The target was Calcium-binding protein B from Dictyostelium discoideum.

Target sequence: MASKVDYQSGKKHGLQLKNQESELDSIAAEFAGELDEATLSKYKTQFMSYDINNSGDIDHYELQLLMEKINQPKTYLELKKMIEQVDSTGKGAINFRDFIKMMTGKTSSILQKILMFEEMGKKSEQPKGIPQKRSISDLP

Starting binder: SKKEMLKRYKKEGERIQDRLYELLSKIAMLNTILEMFPNDDTNQMLIDMLKKNKKERDETAIELIETLIKIAALQ

Predicted structure:
């Protein structure tokens, strides 16, 4: 049983993701009576995309990277306040349980809206009302 | 040379157009979210983002038009 100590970089990374994904599935099962499986799967995929170090939660560093990506850099104190609005444990990070409650909650938060904005940008769908791009290089 | 200038302006035009479409997409996404949460106190950052993206869109559109005029003048 030496597979856990086989530290080929790609193999080790894949095992961490699989273990993390199993933990998220266990948390998602807690909501099975409230949300359908397709919705829970979408939230899991979205959450994993933000948990860069596979720690199982979104900390201030990962939130900082997200805010920089959307050109809205925030100070540590601002990030801390944003996390505090949804962090049920008081540990300074957003776990997957908090994430689901935030995304489905009745009270909106700035973080919910930011996460919606960022997720919409990932889908590469062309929003309605934008004309199809024309090649400039092919002009006569 | 005229041919080299034309090639450069066409390449620059493609870059500017790509940026313009990125901005249009962001504006559409922000409007969608703001319509979901009308009159919400927590909207201010998204409103500020929308204003900034609209300003950049207008500036980028002018840059594209200027580049297209240069391409036309070299034809």
């Amino acid at each position: 049983m030496a597979s856990k100590v086989d530290y080929q970089s790609g193999k080790k990374h894949g095992l961490q993701l699989k273990n993390q994904e199993s933990e998220l599935d266990s948390i998602a099962a807690e909501f099975a009576g409230e949300l359908d499986e397709a919705t829970l799967s979408k939230y899991k995929t979205q959450f994993m995309s933000y948990d860069i170090n596979n720690s199982g939660d979104i900390d201030h560093y990962e939130l900082q990277l997200l805010m920089e990506k959307i050109n809205q850099p925030k100070t540590y104190l601002e990030l801390k306040k944003m996390i505090e609005q949804v962090d049920s444990t008081g540990k300074g990070a957003i776990n997957f349980r908090d994430f689901i409650k935030m995304m489905t909650g009745k009270t909106s938060s700035i973080l919910q809206k930011i996460l919606m904005f960022e997720e919409m940008g990932k889908k590469s769908e062309q929003p309605k009302g934008i004309p199809q791009k024309r090649s400039i290089s092919d002009l006569p | 040379s005229k041919k080299e200038m034309l090639k450069r302006y066409k390449k620059e035009g493609e870059r500017i157009q790509d940026r313009l479409y990125e901005l249009l997409s962001k504006i559409a996404m922000l409007n969608t979210i703001l319509e979901m949460f009308p009159n919400d106190d927590t909207n201010q950052m998204l409103i500020d983002m929308l204003k900034k993206n609209k300003k950049e869109r207008d500036e980028t559109a002018i840059e594209l038009i200027e580049t297209l005029i240069k391409i036309a003048a070299l034809q």

All structures and effects on binding described here were computed, not measured.

The first mutant, L46R, had a far lower predicted affinity than the parent sequence and was dropped. L46, in the binder's second helix, had rested against target K113, and with arginine there the complex could not be modelled reliably. Bringing a positive charge up to that lysine may have been the trouble.

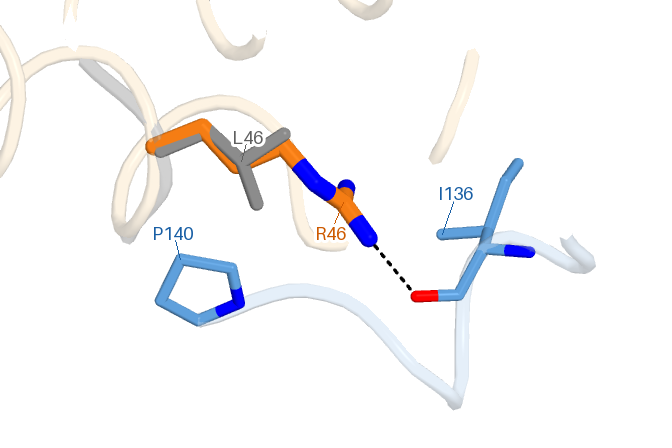
L46R, with the old binder laid onto the new pose, showing the old side chain in gray, the new one in orange and target I136 and P140 in blue. The close-ups each come from a single predicted structure, whose polar contacts are dashed; a bond that most other predictions lack is treated as absent in the text.

Combining N43E with I71V was also predicted to be very harmful to binding. In the binder's second helix, N43 had hydrogen-bonded to target K113, while I71 had only grazed target I136. No trustworthy bound structure emerged to explain the loss, and neither mutation could be blamed individually.

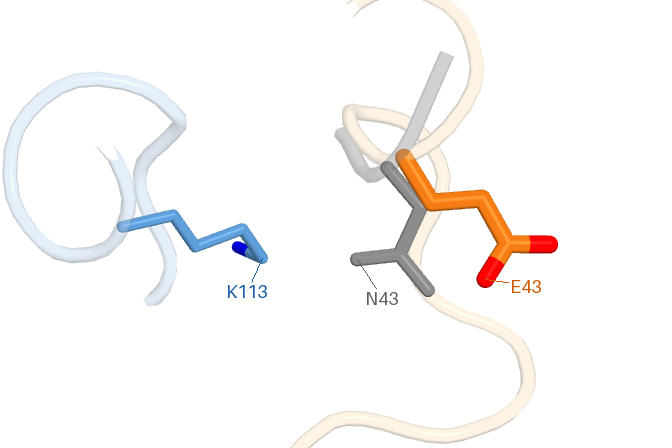
N43E on the binder, shown with target K113.

Versus the parent sequence, D18E was predicted to be about an equally good binder, and it was not kept. This first-helix position formed a salt bridge with target K133 as either aspartate or glutamate, so the flexible lysine presumably accommodated the extra methylene.

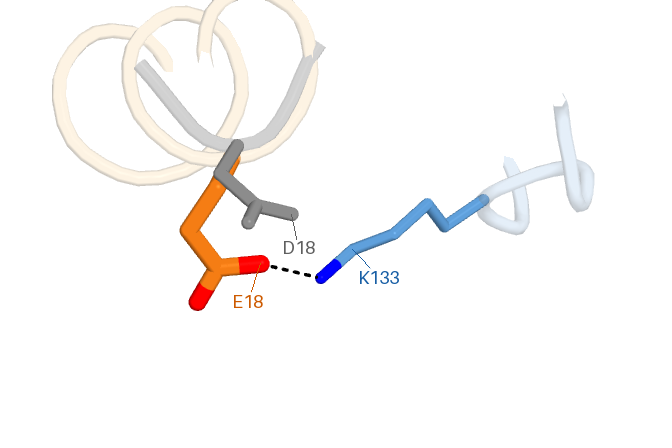
D18E on the binder, shown with target K133.

Had E14D been adopted, the parent sequence would have been roughly matched in predicted binding. From the binder's first helix, E14 hydrogen-bonded to target S135 and S137 and to the backbone of I136 and S137. The shorter aspartate gave up packing against the serines but preserved those bonds, which suggested that the polar contacts mattered more.

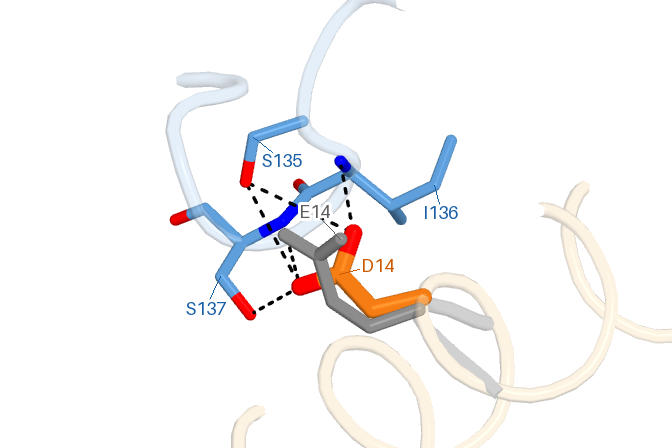
E14D with target S135, I136 and S137.

The computed affinity of T42D was higher than that of the parent sequence, and this mutation was carried forward. In the loop between the binder's helices, threonine had leaned on target I110 and hydrogen-bonded to K113. Aspartate stayed against I110, added a hydrogen bond to its backbone and formed a salt bridge with K113. Either the backbone bond or the charge could have accounted for the gain.

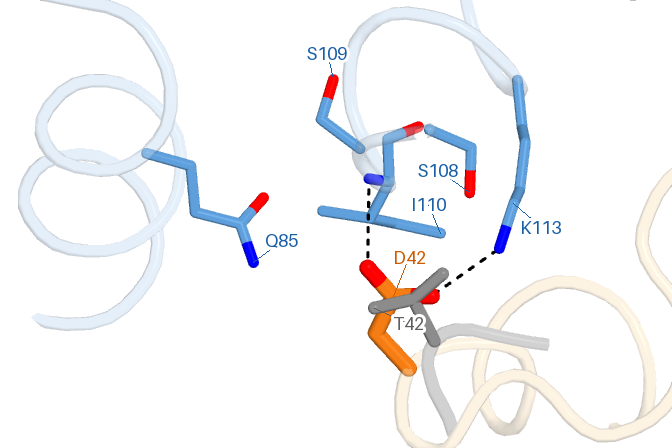
T42D with target Q85, S108, S109, I110 and K113.

For predicted binding, D40T in the same loop was slightly harmful, so aspartate stayed. Binder D40 had lain against target K113, forming a salt bridge with it and a hydrogen bond with target S108. Threonine offered only a hydrogen bond to K113, probably a poorer arrangement than a carboxylate engaging both residues.

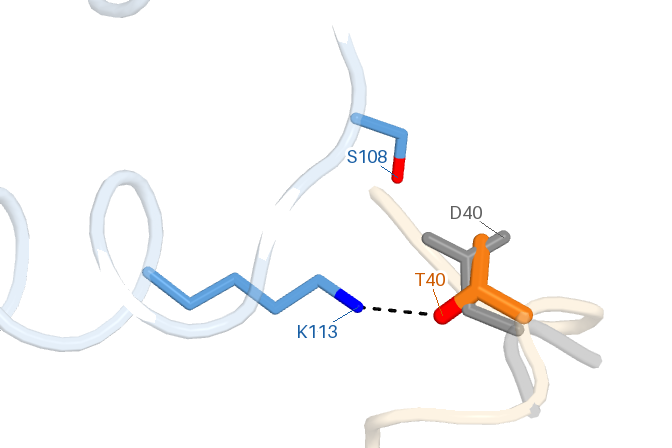
D40T with target S108 and K113.

Against the parent sequence, M29R was modelled as the stronger binder, and it joined T42D. Methionine, in the binder's first helix, had covered target F117, M120 and G121. Arginine preserved that packing and added a hydrogen bond to the backbone of F117. Its aliphatic stem could plausibly stand in for methionine while its polar tip supplied the extra contact.

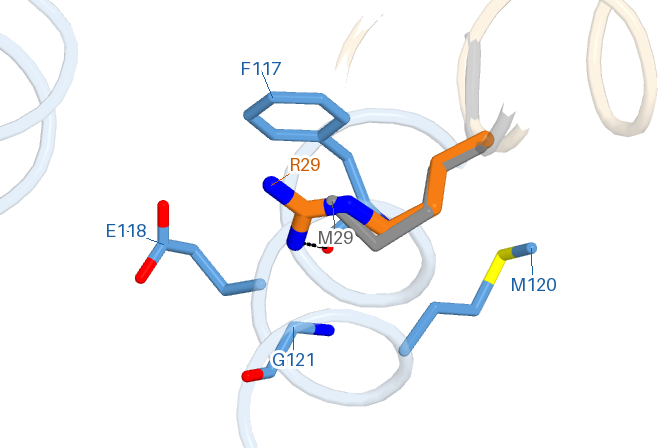
M29R with target F117, E118, M120 and G121.

With S25G, the parent sequence was expected to be more or less equalled, and it remained unchanged. Serine at this first-helix position only brushed target P127 and I130, as did glycine, so there was apparently little at the interface to lose.

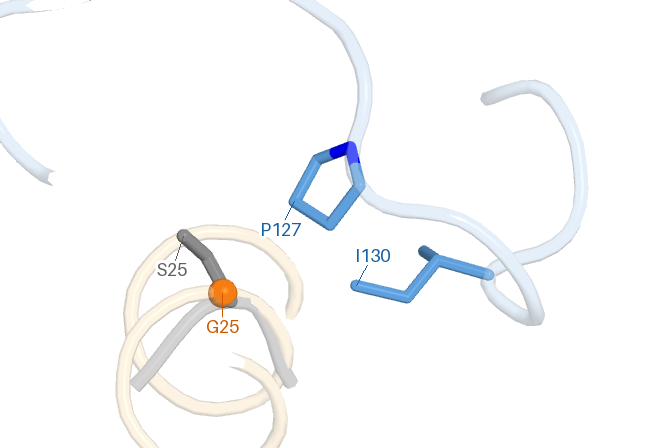
S25G with target P127 and I130.

Pairing S25G with D42N left the predicted affinity about the same, and the pair was not retained. Binder G25 again lay at the margin of the interface. N42 lost the salt bridge to target K113 and the bond to the I110 backbone, but still touched I110 and now hydrogen-bonded to target Q85 and S108, including the S108 backbone. Since S25G alone had been neutral, position 42 seemed not to need a charge if other hydrogen bonds were available.

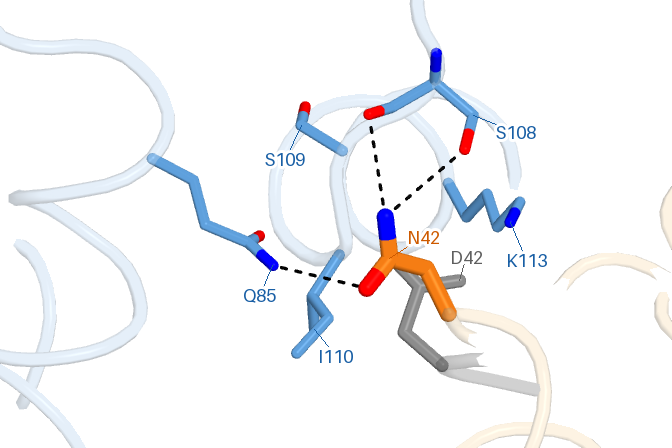
D42N with target Q85, S108, S109, I110 and K113.

Together, R29I and D42Q were inconsequential for computed binding and were set aside. Binder I29 kept target F117 and M120 covered but lost G121 and the backbone hydrogen bond. Binder Q42 stayed against target I110 and exchanged aspartate's polar contacts for bonds to target Q85 and the S108 backbone. The mutations might have offset each other, but the result cautioned against treating arginine's hydrogen bond as essential.

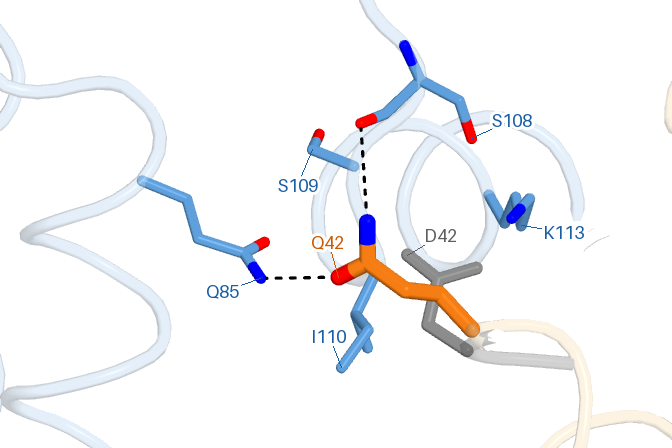
D42Q with target Q85, S108, S109, I110 and K113.

Compared with the parent sequence, L68V was predicted to bind about equally well, and leucine stayed. The smaller valine, in the binder's second helix, nearly lost touch with target I136, while binder I71 picked up a contact with target L139. Either this compensated or the leucine contact had contributed little.

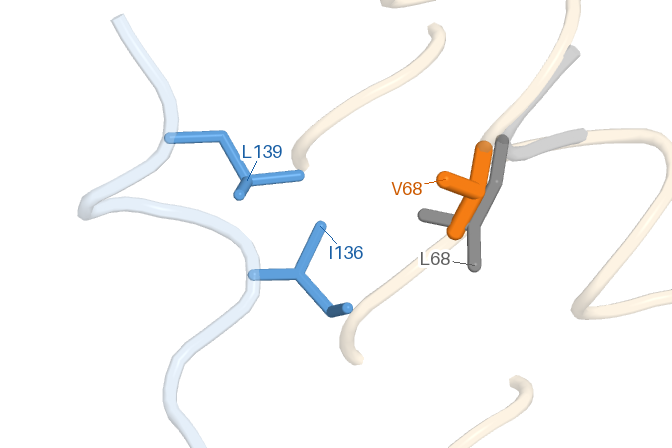
L68V with target I136 and L139.

Once D42N and Q75N went in together, the parent sequence was slightly outperformed in predicted binding, and both were carried forward. Binder N42 again traded the salt bridge and the I110 backbone bond for hydrogen bonds to target Q85 and S108, and it nestled against S109 as well as I110. At the binder's C-terminus, N75 bonded to the backbone of target P140 just as glutamine had. Although the contacts changed more at position 42, D42N had been neutral alongside S25G, so the small gain could be credited only to the pair.

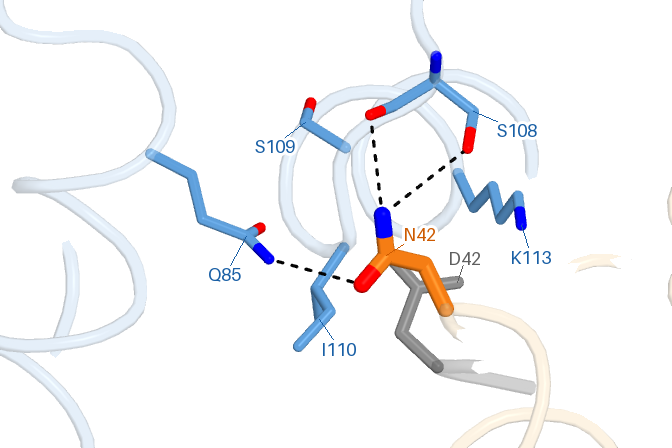
D42N with target Q85, S108, S109, I110 and K113.

The modelled affinity of K10Y was lower than that of the new parent sequence, so lysine was retained. From the binder's first helix, K10 had run along target I136, S137 and L139 and hydrogen-bonded to the L139 backbone. Tyrosine lost L139 altogether, and binder E14 also lost its bond to the side chain of target S137. The rigid ring probably followed this stretch of the target's tail less well than a flexible chain ending in an amine.

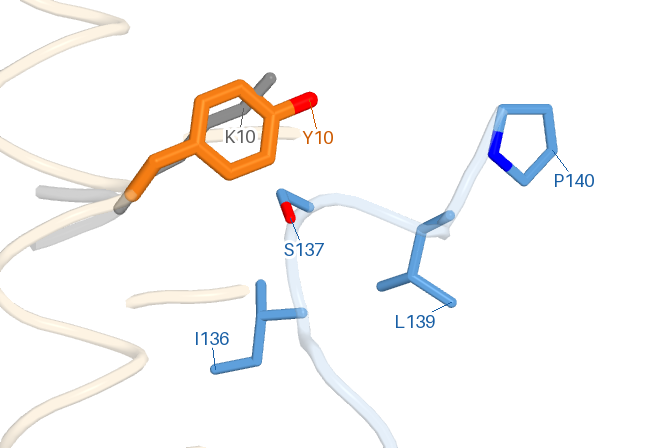
K10Y with target I136, S137, L139 and P140.

For binding to the target, A28Y was predicted to make little difference, and it was not kept. Alanine in the binder's first helix had skimmed target P127 and I130, and tyrosine merely skimmed target M120 instead. Binder Y21 lost its hold on target I130 and P131 while binder S25 gained a hydrogen bond to target S124, so the added bulk seemed to rearrange contacts without net benefit.

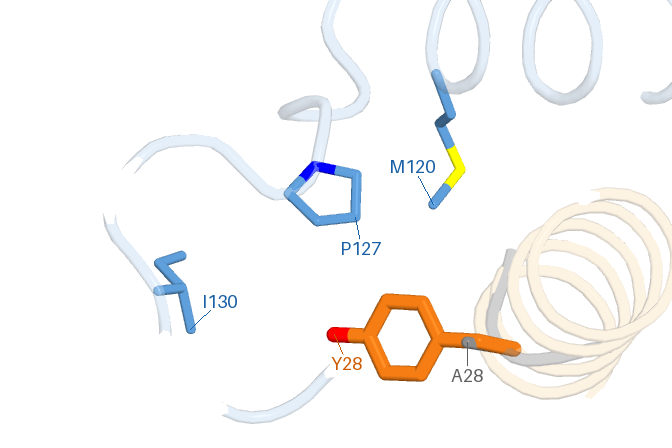
A28Y with target M120, P127 and I130.

Tried again on the updated parent sequence, D18E was predicted to be a comparable binder and was again left out. The salt bridge to target K133 persisted, consistent with either acid serving at this position.

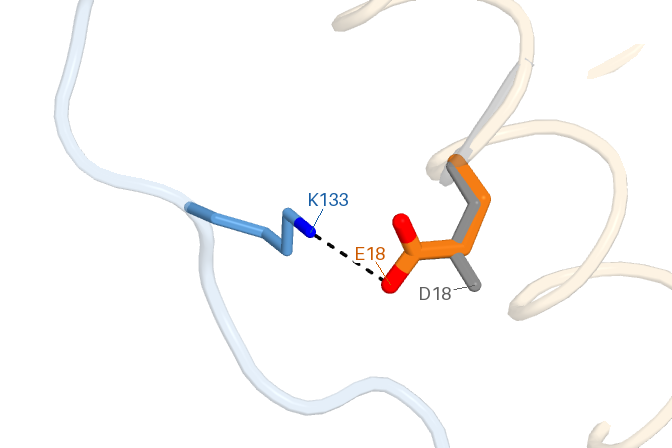
D18E on the binder, shown with target K133.

The best design carried M29R, T42N and Q75N, and was predicted to bind far better than the starting binder.

Final binder: SKKEMLKRYKKEGERIQDRLYELLSKIARLNTILEMFPNDDNNQMLIDMLKKNKKERDETAIELIETLIKIAALN

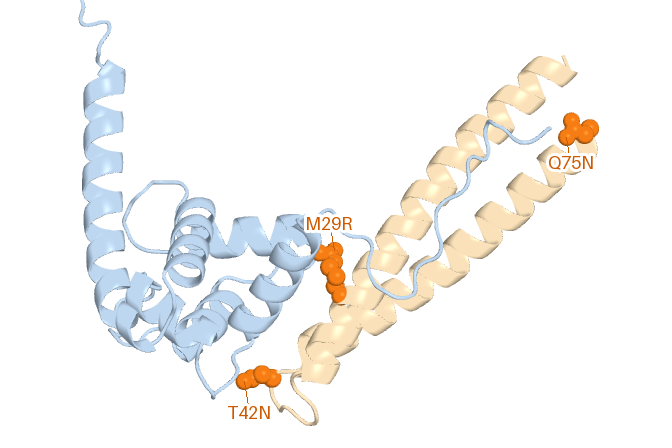
The whole final complex, with the target in pale blue, the binder in pale orange and the side chains changed by M29R, T42N and Q75N as orange spheres.

Overall, the predictions favored a binder that held both the target's helical surface around K113 to G121 and its C-terminal tail. On the helical side, binder L30, I33, M36, F37, M45, L46 and M49 supplied hydrophobic packing, although only L46 among them was varied. Position 29 did better with arginine than methionine over target F117 and M120, and isoleucine was tolerated in a double mutant. In the binder's loop, aspartate was slightly preferred to threonine at 40. Position 42 suited aspartate or, in double mutants, asparagine or glutamine, all of which bonded to the target backbone at S108 or I110 where threonine had not.

Along the tail, the models favored lysine over tyrosine at binder position 10 and accepted either acid at 14, facing target S135 to S137, and at 18, facing K133. Binder Q17 and Y21, never mutated, also gripped the tail, and either amide at 75 reached target P140. The substitutions at peripheral positions 25, 28 and 68 offered no predicted gain. The changes to avoid were tyrosine at 10, more mildly threonine at 40, and above all arginine at 46 beside target K113 or the combination of N43E and I71V.